# Changing a minibinder against an SCP domain-containing protein

The target is an SCP domain-containing protein from Thermanaerothrix.

Target sequence: MWIHSPVHRLLRGKKHLLLTGYLLIGLGLGWLGRPAPAHGQTSTHTLYLPLVMRSESTACQPLTPQEQAVLDKMRSDPNQGRQAFNCDPILQRVARERAQDMGLRNYCSHINPDGYGPNYLVRQAGYPLPTWYGQEAGANNIESIACYASSTLSDWQSVSVTIWQNWMASEEHRVHLLGLNNFYAEQTDYGIGYANLPGEGWAYRSYWVVITARRGP

Starting binder: MKEGDSAYLIITISDLNSKELKVDFKLVVFDSNGNLVEEFRKTVKIDKKNLEKIQYELDDFLEKAEKKLS

Co-folded model of the target and the binder:
């Protein structure tokens, strides 16, 4: 396929973004970004552009072995309250992007550095959450995450067991991942994401994201 | 790059109070298994009077990275 050869074509969705315009906005924010005396600020602006050529996917991509291992643990647990598991391509995309972003921006939180939580992110990606799901920018009714770092190379299979055990030892994560009330049990759509990025002083860093949801009426 | 890979372009602009901006370009690639497999970086200093050069430098950076990815 021709579109995966040239870098400009790989970056098609973002190459019309005028960096000069972005910088003029940033320089105009000089009145807003004026050094407050106590800032000691890193006077930096960072633009993150997802450049994978994709428009919209109508079907889930194959799960990675790590993503499958998490799904298998969820599906095989005898206490699992969900009656069905349906991969949703929007939820999968958001879950994978969440895992990558946490690694790229070096944070471990449901709220990203832009102030957005997973409810907002899946709605922006086109997943129609019910209106009674939290509407605020940082809301989370749908996500569990795990962040793991080691100074030595780690076997991802052992890490997957460790993060599952940690999730099950946490009531909040356990109730979400096993659907242990009606609110979570009706979330039969899922997306799971995994990213591995050594760096930041670590030989192994991985980020694990489970999003479950239902569509609104 | 292969089908299923993800790529991110990260542009960091610093030294905003200086006559010269420090502009860092980073292109990262995740493979379809979720592993970071490529990282390209370039840093340039751009006079605020010549901001259009940032677009030129970005285009050059992306062209060179594409050659390495192909």
């Amino acid at each position: 396929m021709w579109i995966h050869s040239p870098v400009h074509r790989l970056l098609r969705g973002k190459k019309h973004l005028l960096l000069t315009g972005y910088l003029l906005i940033g320089l105009g924010l000089g009145w807003l970004g004026r050094p407050a005396p106590a800032h000691g600020q890193t006077s930096t602006h960072t633009l993150y552009l997802p450049l994978v050529m994709r428009s919209e996917s109508t079907a889930c991509q194959p799960l990675t072995p790590q993503e499958q291992a998490v799904l298998d643990k969820m599906r095989s647990d005898p206490n699992q309250g969900r009656q069905a598991f349906n991969c949703d391509p929007i939820l999968q995309r958001v879950a994978r992007e969440r895992a990558q972003d946490m690694g790229l921006r070096n944070y471990c939180s449901h709220i990203n550095p832009d102030g957005y939580g997973p409810n907002y992110l899946v709605r922006q990606a086109g997943y129609p959450l019910p209106t009674w799901y939290g509407q605020e920018a940082g809301a989370n009714n749908i996500e569990s995450i795990a962040c793991y770092a080691s100074s030595t190379l780690s076997d991802w299979q052992s890490v997957s067991v460790t993060i599952w055990q940690n999730w099950m030892a946490s009531e909040e994560h356990r109730v979400h991942l096993l659907g242990l009330n009606n609110f979570y049990a009706e979330q039969t759509d899922y997306g799971i994401g995994y990213a591995n990025l050594p760096g930041e002083g670590w030989a192994y860093r991985s980020y694990w994201v489970v999003i479950t949801a239902r569509r609104g009426p | 790059m292969k089908e299923g890979d993800s790529a991110y372009l990260i542009i960091t602009i610093s030294d905003l109070n200086s006559k010269e901006l420090k502009v860092d370009f980073k292109l990262v690639v995740f493979d379809s298994n979720g592993n970071l497999v490529e990282e390209f970086r370039k840093t340039v200093k751009i006079d605020k009077k010549n901001l259009e050069k940032i677009q030129y430098e970005l285009d050059d950076f992306l062209e060179k990275a594409e050659k390495k990815l192909s």

All structures and binding effects here are computed, and only experiments could confirm them.

## 1. What does I10→V do to the starting binder?

The change is predicted to be deleterious, so the starting design remains the current lead. Binder I10, on the first strand, rests against target Y48. Valine is one carbon shorter and may reach that ring less well, though the variant cannot be placed reliably on the target.

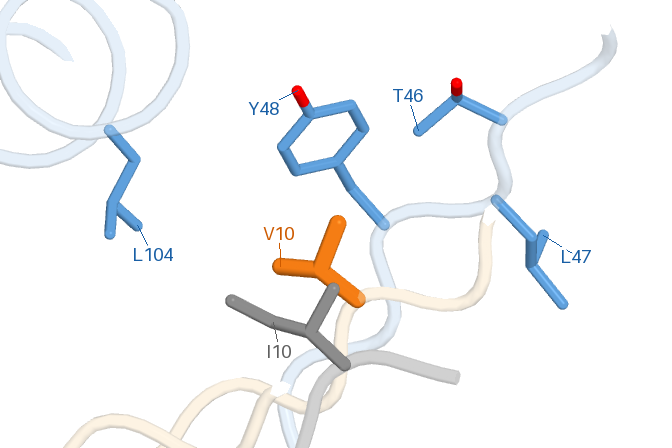
I10→V, with the old side chain gray, the new one orange, and target T46, L47, Y48 and L104 blue. Here and below, any dashes link polar atoms that lie close in one sampled model; a bond that most other predictions lack is treated as absent in the text.

## 2. How do L9→Y and T12→S fare together?

By the model, this variant is far less likely to bind. In the first strand, binder L9 pairs its backbone with target L49 and touches L49 and L51, while binder T12 hydrogen-bonds to target T46. Tyrosine may be too bulky among the leucines, but the new pose is uncertain and neither change is isolated.

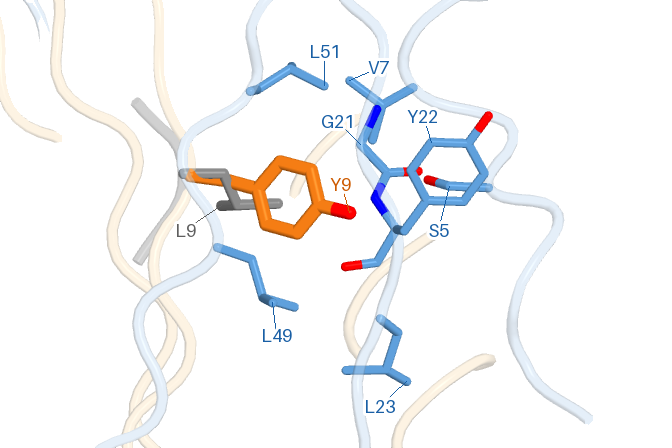
L9→Y among target residues including L23, L49 and L51.

## 3. What follows from D5→K and Q55→N?

The pair is predicted to be neutral and is not kept. In a binder loop, K5 reaches target W2, whereas D5 has no stable partner. On the helix, Q55 only grazes target L17 and L19, and N55 grazes L19. Both positions appear peripheral.

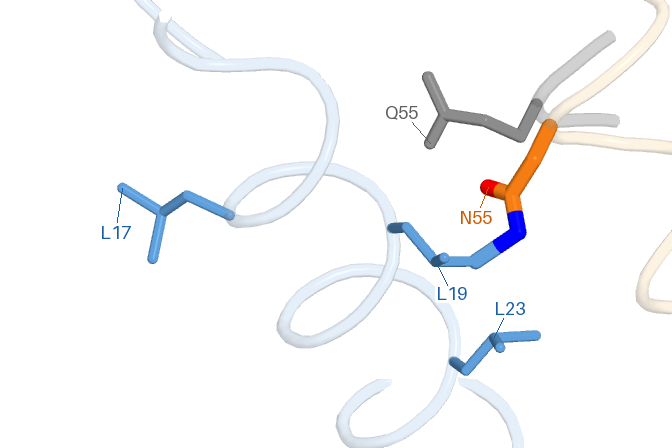
Q55→N near target L17, L19 and L23.

## 4. What happens with L16→T and L36→I?

The prediction is strongly deleterious, with no dependable pose. Binder L16, on the first strand, touches target S43. Binder L36, in a loop, makes a backbone hydrogen bond to target N196 and lies against L197. Both replacements branch closer to the backbone, which might disturb either site.

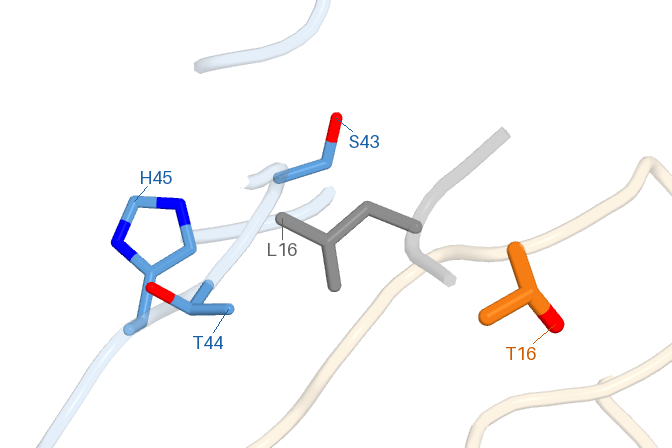
L16→T, laid onto the earlier design's pose, with target S43, T44 and H45.

## 5. How does the binder respond to L16→H and K67→I?

By the model it is about as likely to bind, and the current lead stays. Binder H16 loses leucine's contact with target S43, and helix position 67 has no lasting contact either way. The pose shifts, bringing binder L21 against target W31. The L16 contact therefore seems dispensable.

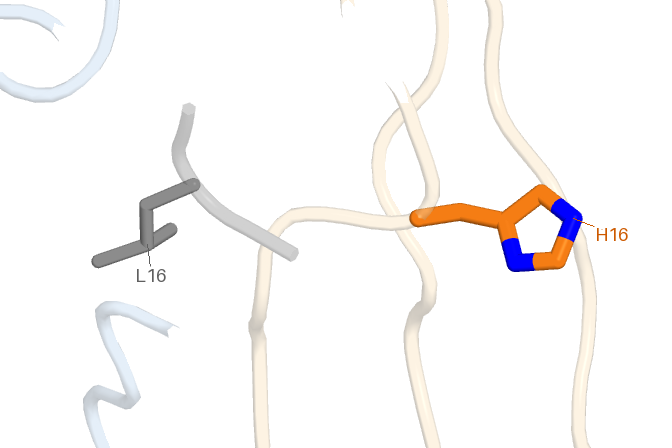
L16→H, with the old binder laid onto the new pose and no target residue close enough to draw.

## 6. What is the effect of Y8→F with L21→H?

Together they are predicted to be deleterious. Binder Y8, on the first strand, sits against target P50, Q100 and L104 and hydrogen-bonds to Q100. Binder L21, on the second strand, has no consistent partner. Losing tyrosine's hydroxyl could matter, but the variant's placement is unresolved and the histidine may contribute.

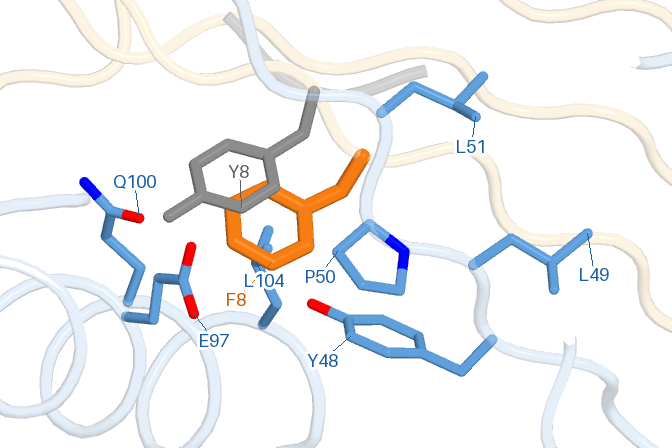
Y8→F with target residues including P50, Q100 and L104.

## 7. What if Y8→F comes with F30→N?

Binding becomes much less likely by the model, which finds no convincing pose. Binder F30, on the second strand, covers target Q100, L104 and L197. Small, polar asparagine probably cannot replace that ring, which would explain why this pairing fares worse than the previous one.

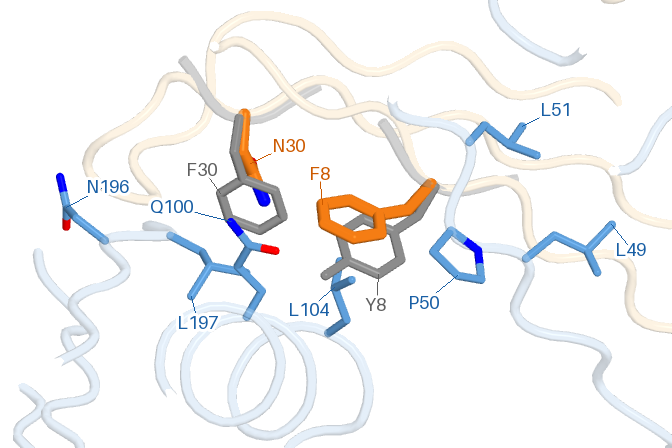
Y8→F and F30→N, laid onto the earlier design's pose, near target P50, Q100, L104 and L197.

## 8. What does K67→R do alone?

It is predicted to be neutral and is not carried forward. This binder helix position keeps its positive charge, and neither side chain steadily engages the target. Contacts come and go elsewhere without evident net effect.

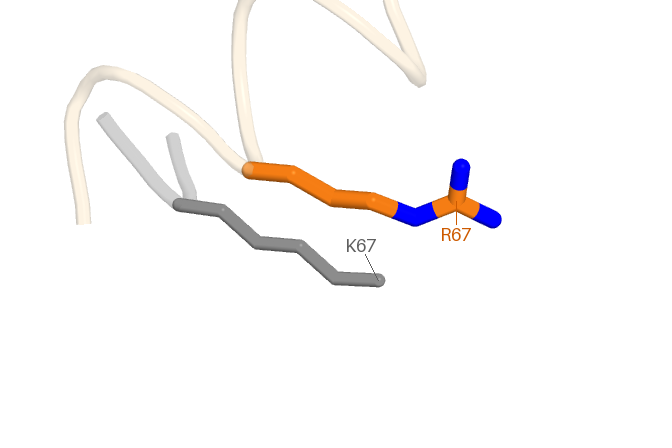
K67→R, with no target residue near enough to show.

## 9. How does Y8→W fare?

This variant is more likely to bind, by the model, and becomes the current lead. Binder W8 retains tyrosine's contacts with target P50, Q100 and L104, including a hydrogen bond to Q100, and also reaches Y48, E97 and D101. Tryptophan offers a broader ring while still carrying a hydrogen-bond donor. That extra coverage apparently outweighs the packing lost at binder I11 and I54.

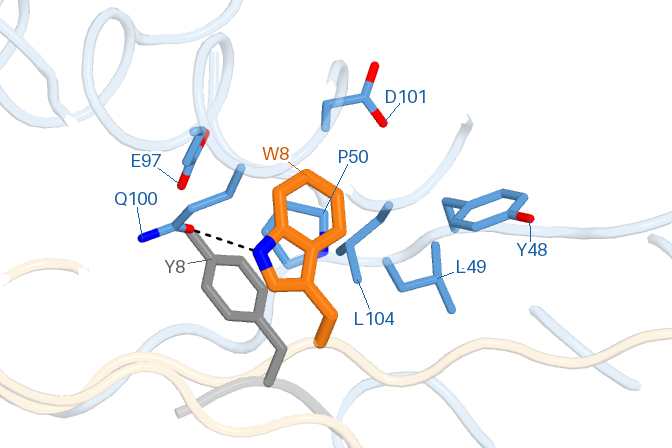
Y8→W with target Y48, L49, P50, E97, Q100, D101 and L104.

## 10. What comes of I10→E and F30→T?

The pair is predicted to be highly deleterious, leaving the pose in doubt. Binder I10 contacts target Y48 and L104, and binder F30 contacts target Q100, L104 and L197. A charge and a small polar side chain plausibly suit this largely nonpolar patch poorly, though their effects cannot be separated.

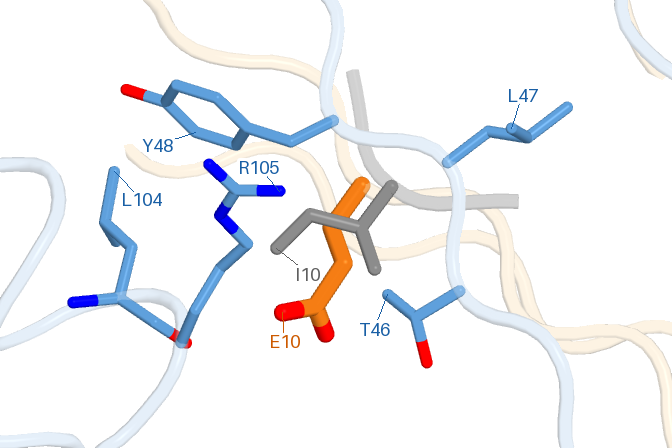
I10→E beside target T46, L47, Y48, L104 and R105.

## 11. What happens when W8→Y accompanies I54→W?

The model makes this variant less likely to bind than the current lead. Binder Y8 gives up target Y48, E97 and D101. On the helix, W54 meets target L29 where I54 has no firm contact, and the pose moves. The new contact seemingly fails to make up for the smaller ring at position 8.

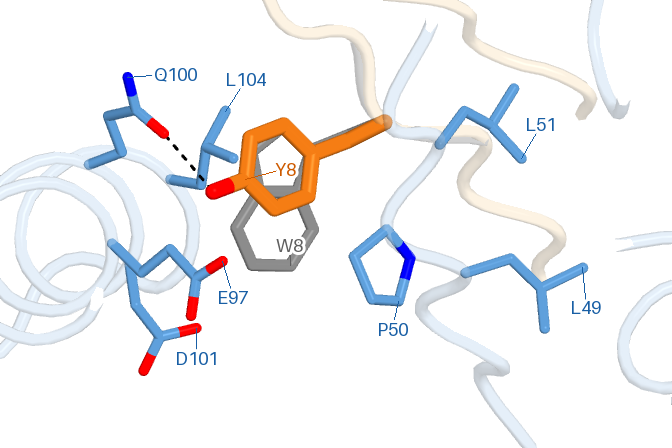
W8→Y near target P50, E97, Q100, D101 and L104.

## 12. What do A7→P and I54→L do together?

They are predicted to be beneficial, and both join W8 in the current lead. Early in the first strand, binder P7 keeps alanine's backbone hydrogen bond and packing with target L51 and adds M53. Binder L54 finds target L24, a contact I54 lacks. Either nonpolar gain could be responsible, and proline may also stiffen the strand's start.

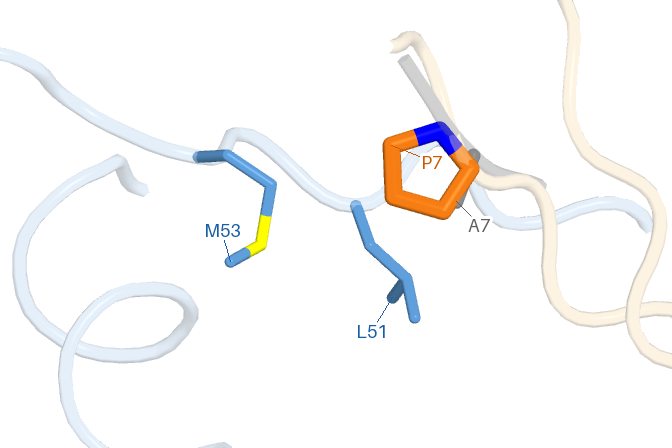
A7→P beside target L51 and M53.

## 13. What is the effect of F30→H?

This variant is far less likely to bind, by the model. Binder H30 still touches target Q100 and gains a hydrogen bond to it, but loses phenylalanine's contacts with L104 and A195. Binder V28 also parts from target L104. Hydrophobic coverage appears to matter more here than an added polar bond.

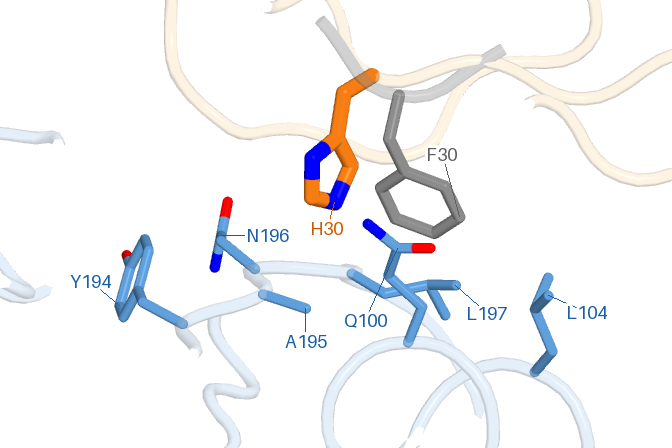
F30→H with target Q100, L104, Y194, A195, N196 and L197.

## 14. How do P7→I and S14→F fare?

The combination is predicted to be deleterious. Binder I7 stays paired with target L51 but trades M53 for V7. Farther along the strand, binder F14 keeps serine's contact with target T44 and adds T42. Losing proline's rigidity or placing a large ring beside polar threonines might cost something, but the contacts do not settle the cause.

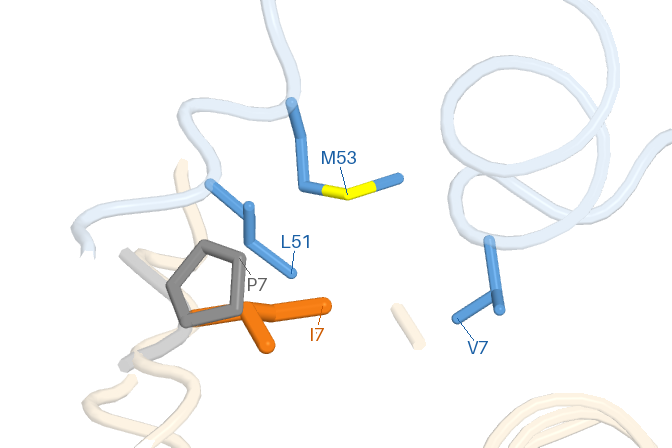
P7→I near target V7, L51 and M53.

## 15. What follows from I11→W and G34→H?

The model finds binding much less likely and yields no trustworthy placement. Binder I11, in the first strand, and G34, in a loop, make backbone hydrogen bonds to target L47 and N196, respectively. Tryptophan could crowd the paired strands, or histidine could resist a turn that glycine allows.

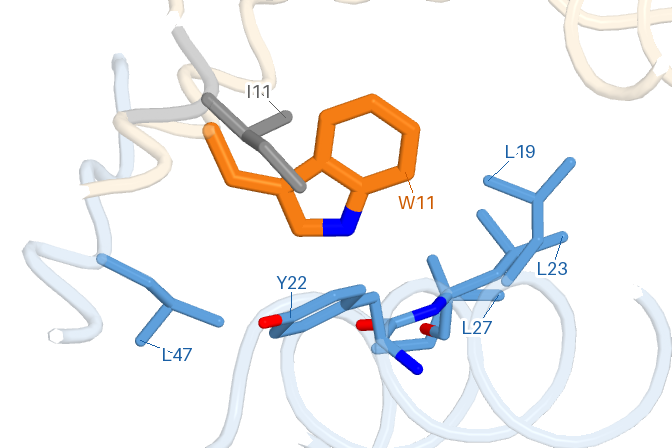
I11→W among target L19, Y22, L23, L27 and L47.

## 16. What does L21→Y do?

It is predicted to be strongly deleterious. In the current lead, binder L21 leans on target W31. Y21 only brushes target L32 and R34, and the binder shifts. The longer, more polar side chain probably fits this spot less well than leucine.

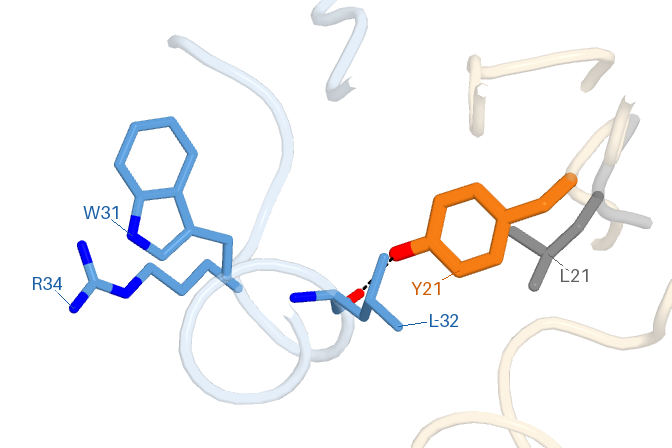
L21→Y with target W31, L32 and R34.

## 17. How does the binder respond to W8→S?

By the model, it is less likely to bind. Binder W8 spans target strand residues Y48 to P50 and helix residues E97, Q100, D101 and L104. Serine merely skims this surface and loses the Q100 hydrogen bond. New backbone bonds to target S43 elsewhere apparently do not compensate.

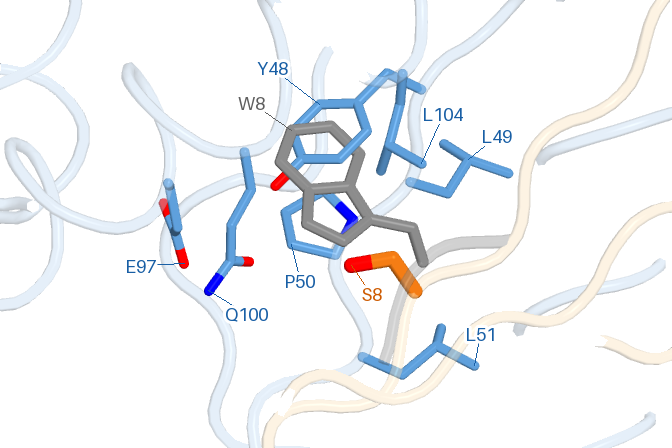
W8→S near target Y48, P50, E97, Q100 and L104.

## 18. What happens with S14→T and E38→S?

The pair is predicted to be beneficial, and both changes are kept. Binder T14 hydrogen-bonds to target T44, which S14 simply touches, and neighboring binder D15 gains a backbone bond to target S43. Threonine's preference for strands may steady this pairing. Binder position 38, on the third strand, has no persistent contact before or after, but its contribution cannot be excluded.

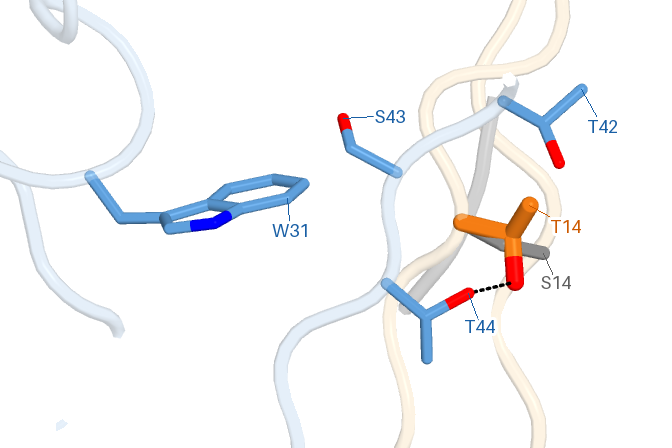
S14→T with target W31, T42, S43 and T44.

## The resulting design

The best design overall carries A7→P, Y8→W, S14→T, E38→S and I54→L. By the model, it is far more likely to bind than the starting binder, and its interface is predicted with confidence.

Final binder: MKEGDSPWLIITITDLNSKELKVDFKLVVFDSNGNLVSEFRKTVKIDKKNLEKLQYELDDFLEKAEKKLS

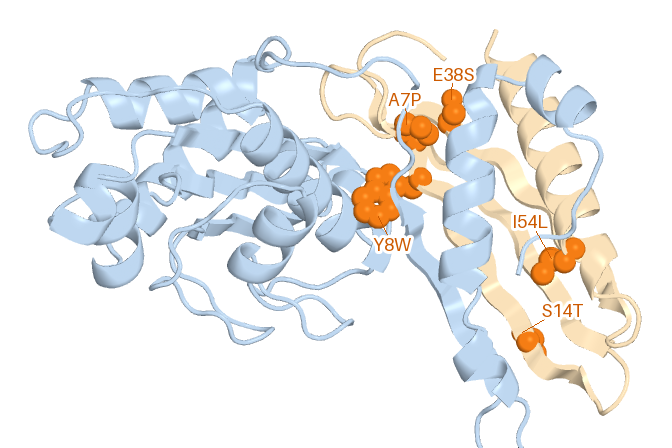
The whole final complex, with the target pale blue, the binder pale orange and side chains that differ from the start as orange spheres.

## What this target wants from a binder

The predictions favor a binder strand, positions 7 to 15, whose backbone pairs with the target strand from L51 back to S43. Its clearest preference is W8, a broad aromatic that bridges target strand and helix and hydrogen-bonds to Q100. The favored strand also has aliphatic L9, I10 and I11, with T12 and T14 hydrogen-bonding to target threonines. P7 and T14 each have support only as part of a pair.

Beyond that strand, the predictions favor a nonpolar ring at binder position 30 over target L104, and leucine at binder position 21 near target W31 and L32. Binder G34 and L36 hold target N196 through the backbone, while binder helix residues L54, L58 and L62 meet target leucines.

The predictions argue against shrinking binder positions 8 or 10, making 30 polar, or putting tyrosine at 21. Large aromatics at 9 or 11 and replacements at 34 or 36 also look risky, although that evidence comes only from paired changes.